Designing a minibinder against bacterial S-adenosylmethionine decarboxylase proenzyme

The site on this target, bacterial S-adenosylmethionine decarboxylase proenzyme, posed a mixed chemical problem. It centred on a helix with hydrophobic side chains set among acidic and basic ones. Covering such a surface frees nonpolar groups from water, but it can also strip water from nearby charges, which is costly unless they find partners.

Target sequence: MAEDVQHKHLIVRAEVSEPPKDKLDTKIWMMELIENIGMKLLKGPYAEYVTKEGNKGVTCVAIIETSHLAMHVWDEVDPALLQLDVYTCGPLDPQLVFSAMQVWKPVKIEWKFLDREYNLKQLDANPFPSPGGP

Starting binder, 64 residues: MSEFELIAAWAKKNPGSKRGRFILRKYYARLDGDPAAKAEALAAFKLSDFSPEELKEIEEIAKQ

All structures and binding outcomes here were computed, and none was measured.

At the start, the binder's second helix placed Arg19 against target Asp22, Leu24 and Asp25, Phe22 against target Ile28, Met31 and Glu32, and Lys26 against target Glu35. Binder Glu40 touched target Leu41, while a binder loop carrying Ala44, Phe45, Asp49 and Phe50 met target Leu24, Lys27 and Met31. Each mutant was made from, and compared with, the best design so far, called the current lead.

1. The first mutant carried Arg19→His and Phe22→Ile; binding to the target dropped, per the model. Binder Arg19 had formed salt bridges with two target aspartates, and Phe22 had lain against the target helix. The mutant could not be placed reliably. Histidine is shorter and mostly neutral, and isoleucine lacks a broad ring, so either change could have been responsible.

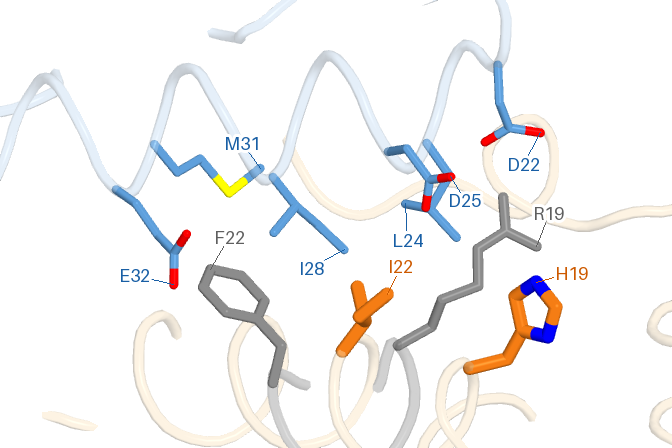
Arg19→His and Phe22→Ile laid onto the earlier pose, with old side chains gray, new ones orange, and target Asp22, Leu24, Asp25, Ile28, Met31 and Glu32 blue. Each close-up shows one of several predicted models, with close polar atoms joined by dashes; the discussion ignores those that don't recur across predictions.

2. Ala43→Ser with Lys46→Trp made the binder bind far better in the prediction. In the binder's loop, Lys46 had only grazed target Lys27, whereas Trp46 rested against target Tyr46. Position 43 had no lasting contact either way. Trading a lysine near another positive charge for an aromatic contact was the likelier explanation, though the changes were not tested separately. This became the current lead.

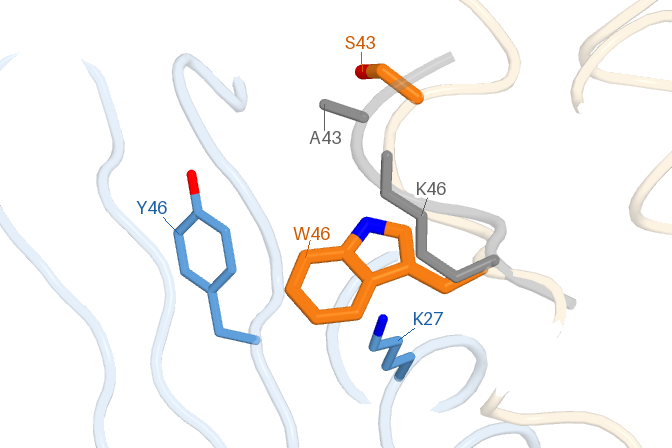
Lys46→Trp and Ala43→Ser, with target Lys27 and Tyr46.

3. As for Ala44→Asp, the binder ended up with far worse predicted binding. In the current lead, this loop alanine made a backbone hydrogen bond to target Lys27 and touched target Met31. With aspartate, no dependable binding mode emerged, perhaps because a larger, charged group fitted poorly beside the methionine.

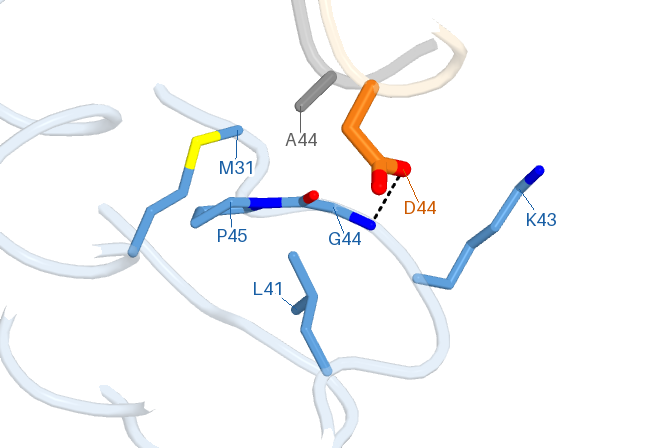
Ala44→Asp, with target Met31, Leu41, Lys43, Gly44 and Pro45.

4. With Phe45→Leu and Phe50→Met, the binder was predicted to bind much less readily. Both loop phenylalanines had covered target Leu24, and Phe45 also reached target Met31. The replacements were still hydrophobic, yet the docking became uncertain, suggesting that ring shape or size mattered at one or both positions.

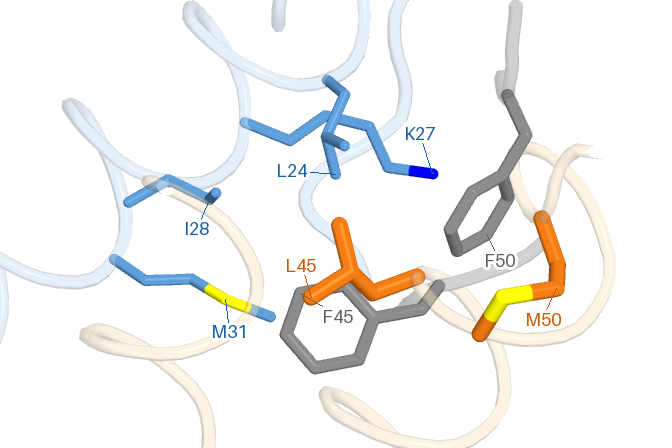
Phe45→Leu and Phe50→Met, with target Leu24, Lys27, Ile28 and Met31.

5. Next came Arg25→Tyr and Ser48→Thr; modelled binding fell sharply. In the current lead, Arg25 on the second helix formed a salt bridge with target Glu35, and loop Ser48 made a backbone hydrogen bond to target Lys23. The mutant had no well-defined position on the target. Tyrosine removed a charge, and branched threonine may have disturbed the loop.

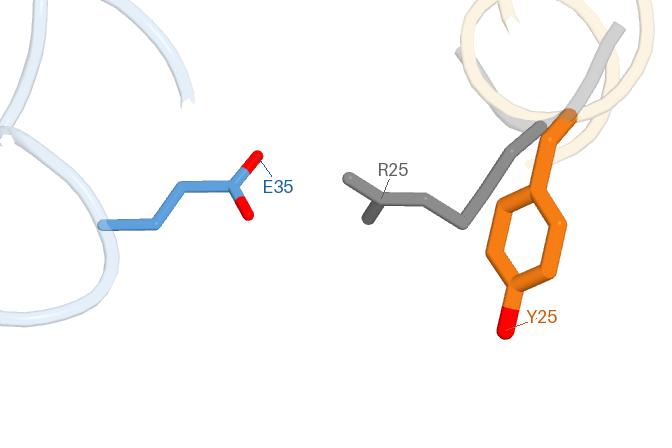
Arg25→Tyr laid onto the earlier pose, with target Glu35.

6. Phe22→Ile together with Phe50→Val made computed binding far worse. Binder Phe22 had covered target Ile28, Met31 and Glu32, and binder Phe50 had met target Leu24. No trustworthy complex resulted. The smaller, branched side chains probably covered too little of this patch, though their separate effects stayed unknown.

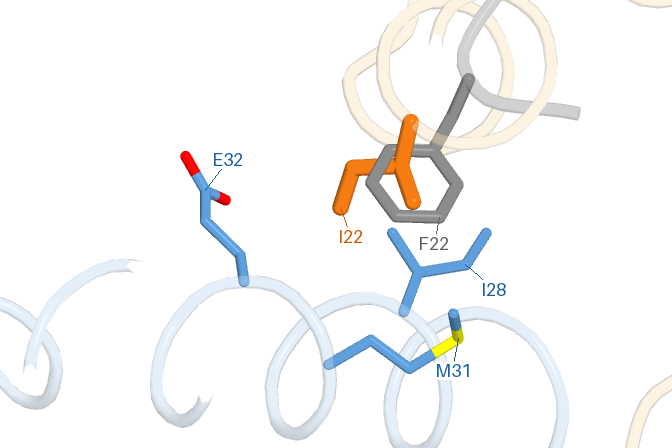
Phe22→Ile, with target Ile28, Met31 and Glu32.

7. For Arg30→Asn, the binder came out binding better, per the model. Neither residue at this second-helix position held a steady contact with the target, so the contacts did not explain the gain. Asn30 was carried forward in the current lead, alongside Ser43 and Trp46.

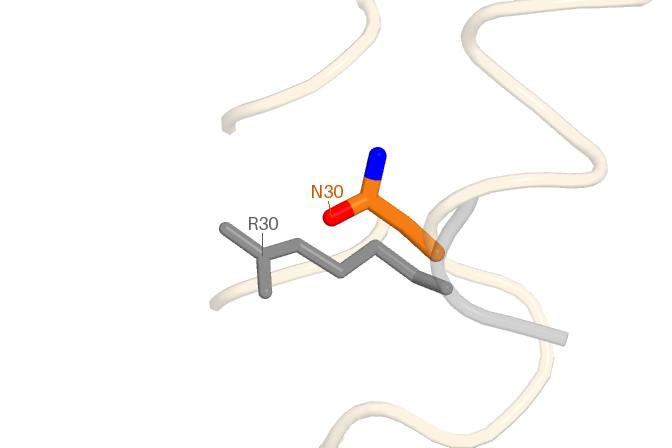
Arg30→Asn, with no target residue near enough to be drawn.

8. Given Gly20→Lys and Arg25→Ala, the binder was expected to bind far less readily. On its second helix, Gly20 had no regular target partner, while Arg25 had paired with target Glu35. The model could not settle on a placement. Losing that charge pair was a plausible cause, but a lysine in place of glycine could also have crowded the binder's fold.

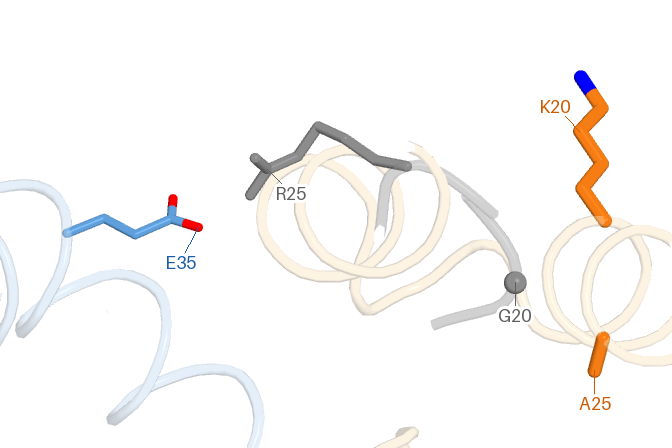
Gly20→Lys and Arg25→Ala laid onto the earlier pose, with target Glu35.

9. Lys18→Met and Arg25→Gln were tried together; predicted binding dropped steeply. Binder Lys18, also on the second helix, had no stable contact at this stage. Glutamine is polar but cannot replace arginine's salt bridge to target Glu35, and the bound arrangement was again uncertain. The repeated losses pointed toward Arg25, although it was never changed alone.

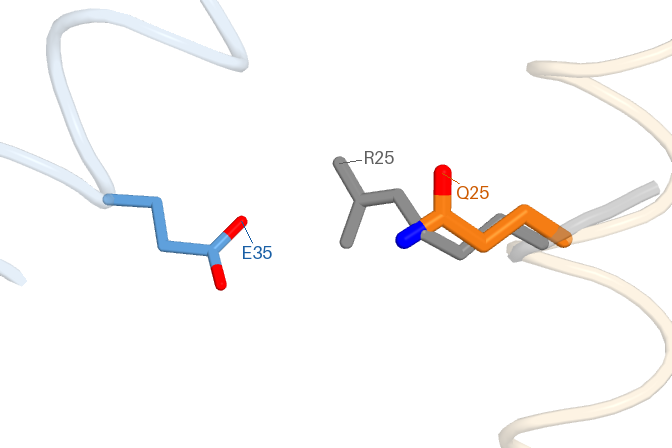
Arg25→Gln, with target Glu35.

10. Asp49→Glu made the binder bind far worse in the model. In the current lead, this loop aspartate bridged target Lys23 and Lys27 while touching target Leu24. Glutamate kept the charge and added just one methylene, yet gave no reliable complex. The position apparently depended on reach and geometry as well as charge.

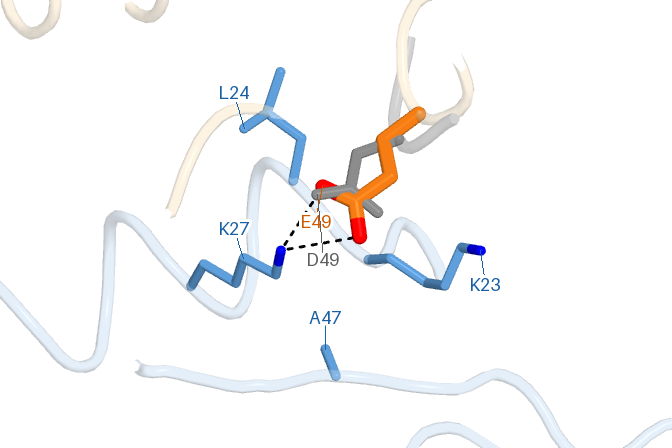
Asp49→Glu, with target Lys23, Leu24, Lys27 and Ala47.

11. As for Ala44→Arg, predicted binding ended up far worse. Arginine kept the backbone hydrogen bond to target Lys27 and the contact with target Met31, and added packing against target Leu41 and a hydrogen bond to the backbone of target Gly44. However, binder Asp49 lost its salt bridge to target Lys23. Accommodating the larger residue may have shifted the loop, costing more than the new contacts repaid.

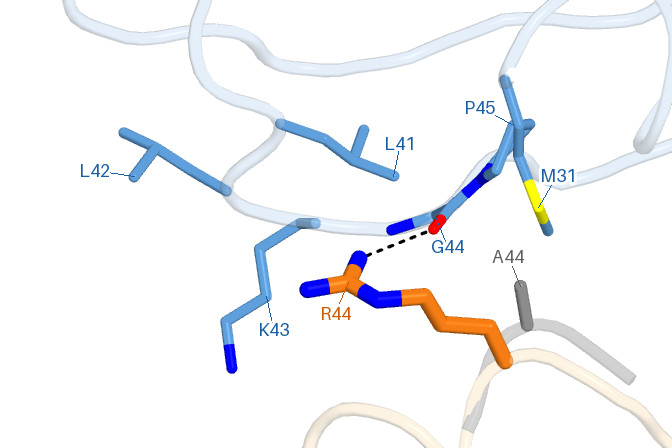
Ala44→Arg, with target Met31 and Leu41 through Pro45.

12. With Phe4→Tyr and Leu31→Gln, the binder was predicted to bind more readily. Position 4 lay in its first helix and position 31 in a loop, and neither engaged the target consistently before or after. Both changes added polarity and might have acted through the binder's own structure, but the contacts offered no explanation. Both joined the current lead.

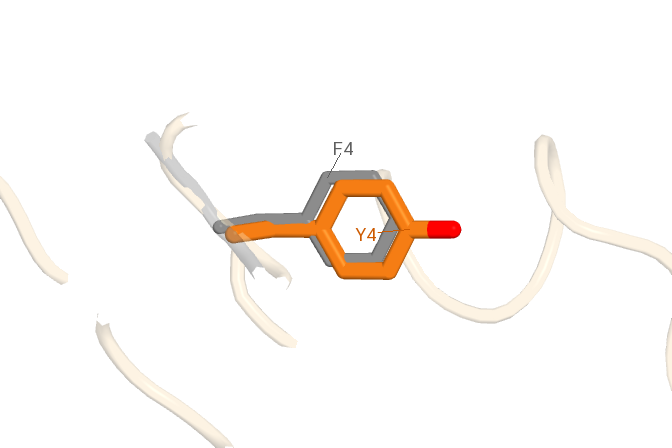
Phe4→Tyr, with no target residue close enough to show.

13. The next mutant carried Ala37→Ser and Lys56→Ala; binding held about steady, per the model. These positions, in the binder's third and fourth helices, made no persistent target contact in either form. Neither change was kept.

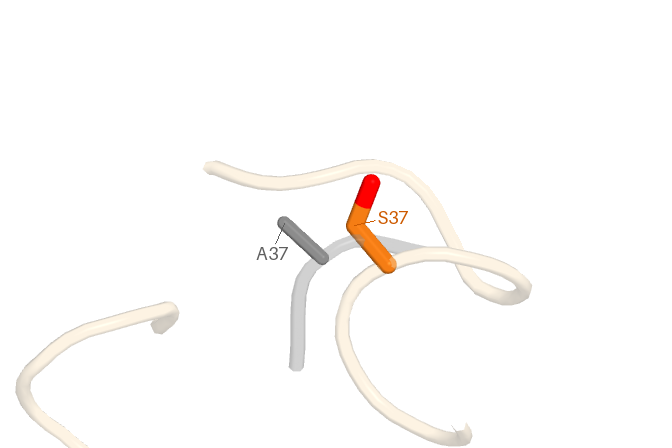
Ala37→Ser, with no target residue within drawing range.

14. Ala29→Glu with Ala37→Ser made little difference to computed binding. The new acid on the binder's second helix found no steady target partner, nor did the serine on its third, just like the alanines they replaced. The current lead stayed.

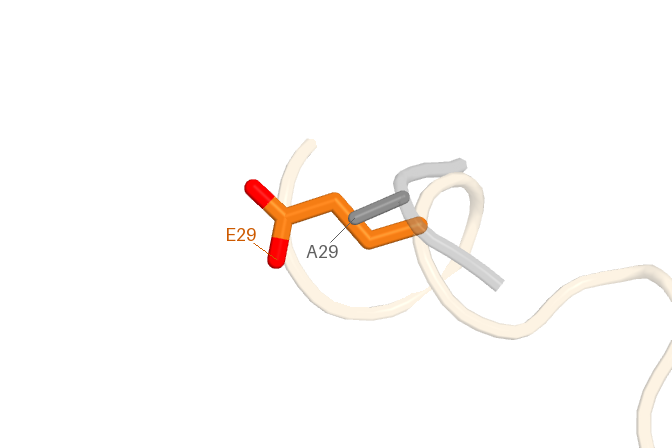
Ala29→Glu, with no target residue near enough to appear.

15. For Ala37→Ser alone, the binder ended up binding about as well as before in the prediction. Neither side chain engaged the target, and the added hydroxyl seemed tolerated without being useful. It was not carried forward.

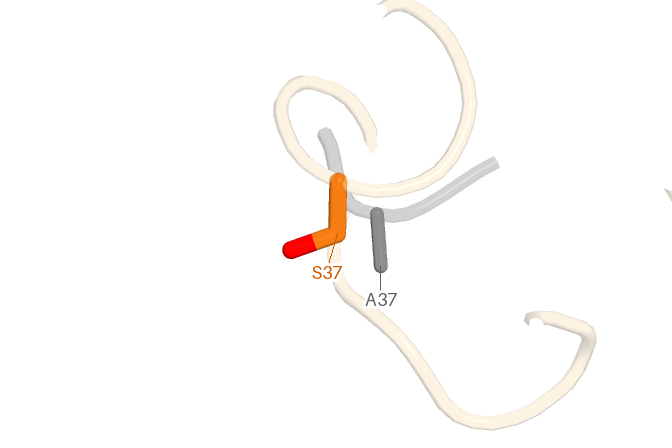
Ala37→Ser, with no target residue close enough to be drawn.

16. Carrying Ala44→Trp and Phe50→Trp, the binder was expected to bind far less readily. The original loop residues had met target Lys27 and Met31, and target Leu24, respectively. With two bulky indoles, no convincing placement remained. Crowding was a reasonable inference, consistent with the other enlargements at position 44, though Trp50 could also have contributed.

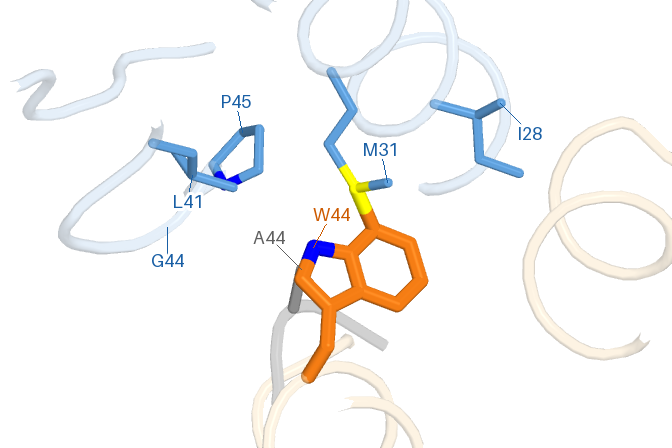
Ala44→Trp, with target Ile28, Met31, Leu41, Gly44 and Pro45.

17. Arg19→Tyr was tried alone; modelled binding fell a long way. Binder Arg19 had paired with target Asp22 and Asp25 while leaning on target Leu24, and the mutant's docking was unresolved. Tyrosine, like histidine earlier, lacked a dependable positive charge, which suggested that this acidic corner favored a long cationic side chain.

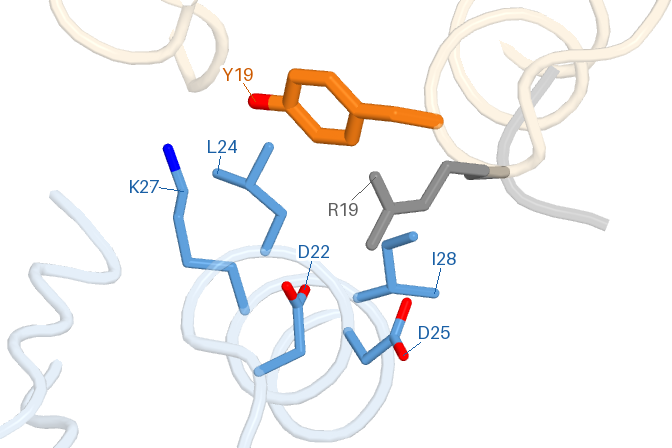
Arg19→Tyr, with target Asp22, Leu24, Asp25, Lys27 and Ile28.

18. Phe22→Leu with Trp46→Asp made predicted binding far worse. Binder Leu22 still touched target Ile28 but no longer reached Met31 or Glu32. Binder Asp46 gave up the contact with target Tyr46 and merely brushed target Lys27. The salt bridge from binder Lys26 to target Glu35 also disappeared. Removing both aromatic groups probably loosened the interface, although the loss could not be assigned to either one.

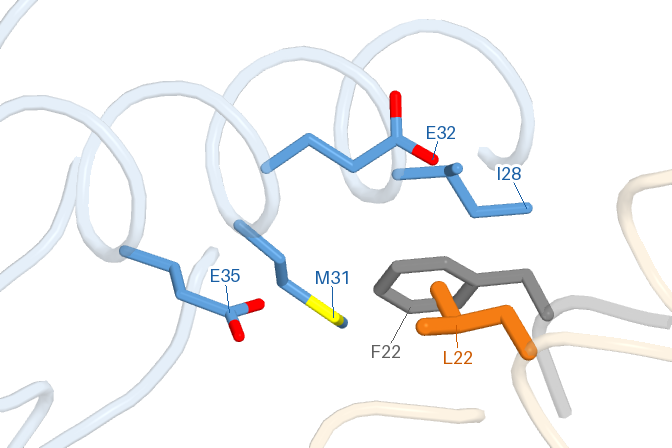
Phe22→Leu, with target Ile28, Met31, Glu32 and Glu35.

The best design overall was mutant 12, carrying Phe4→Tyr, Arg30→Asn, Leu31→Gln, Ala43→Ser and Lys46→Trp. Its predicted binding was far better than the starting binder's, and its interface was modelled with confidence.

Final sequence: MSEYELIAAWAKKNPGSKRGRFILRKYYANQDGDPAAKAEALSAFWLSDFSPEELKEIEEIAKQ

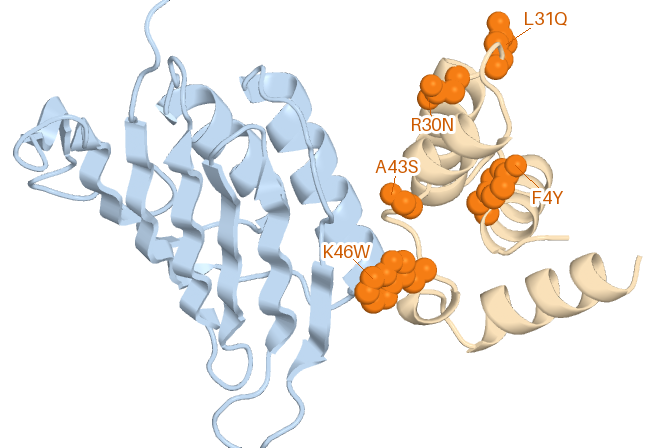
The whole final complex, with the target pale blue, the binder pale orange and side chains that differ from the start as orange spheres.

The predictions favored aromatic cover for the target's hydrophobic patch: binder Phe22 over target Ile28 and Met31, Phe45 over target Leu24 and Met31, and Phe50 over target Leu24. Binder Trp46 extended that cover to target Tyr46. Position 44 did best with a small alanine, beside target Met31 and with a backbone hydrogen bond to target Lys27.

Around that patch, they favored matched charges. Binder Arg19 paired with target Asp22 and Asp25, and the short acid Asp49 with target Lys23 and Lys27; single changes supported both choices. Binder Arg25 and Lys26 met target Glu35, and in the final design binder Lys18 reached target Glu32.

The changes to avoid, by these predictions, were removing the charge at binder position 19 or probably 25, lengthening Asp49 and enlarging Ala44. Replacing the interface aromatics also fared badly, although that evidence came only from paired changes. Positions away from the target left more freedom, and some polar replacements there improved predicted binding for reasons the contacts did not reveal.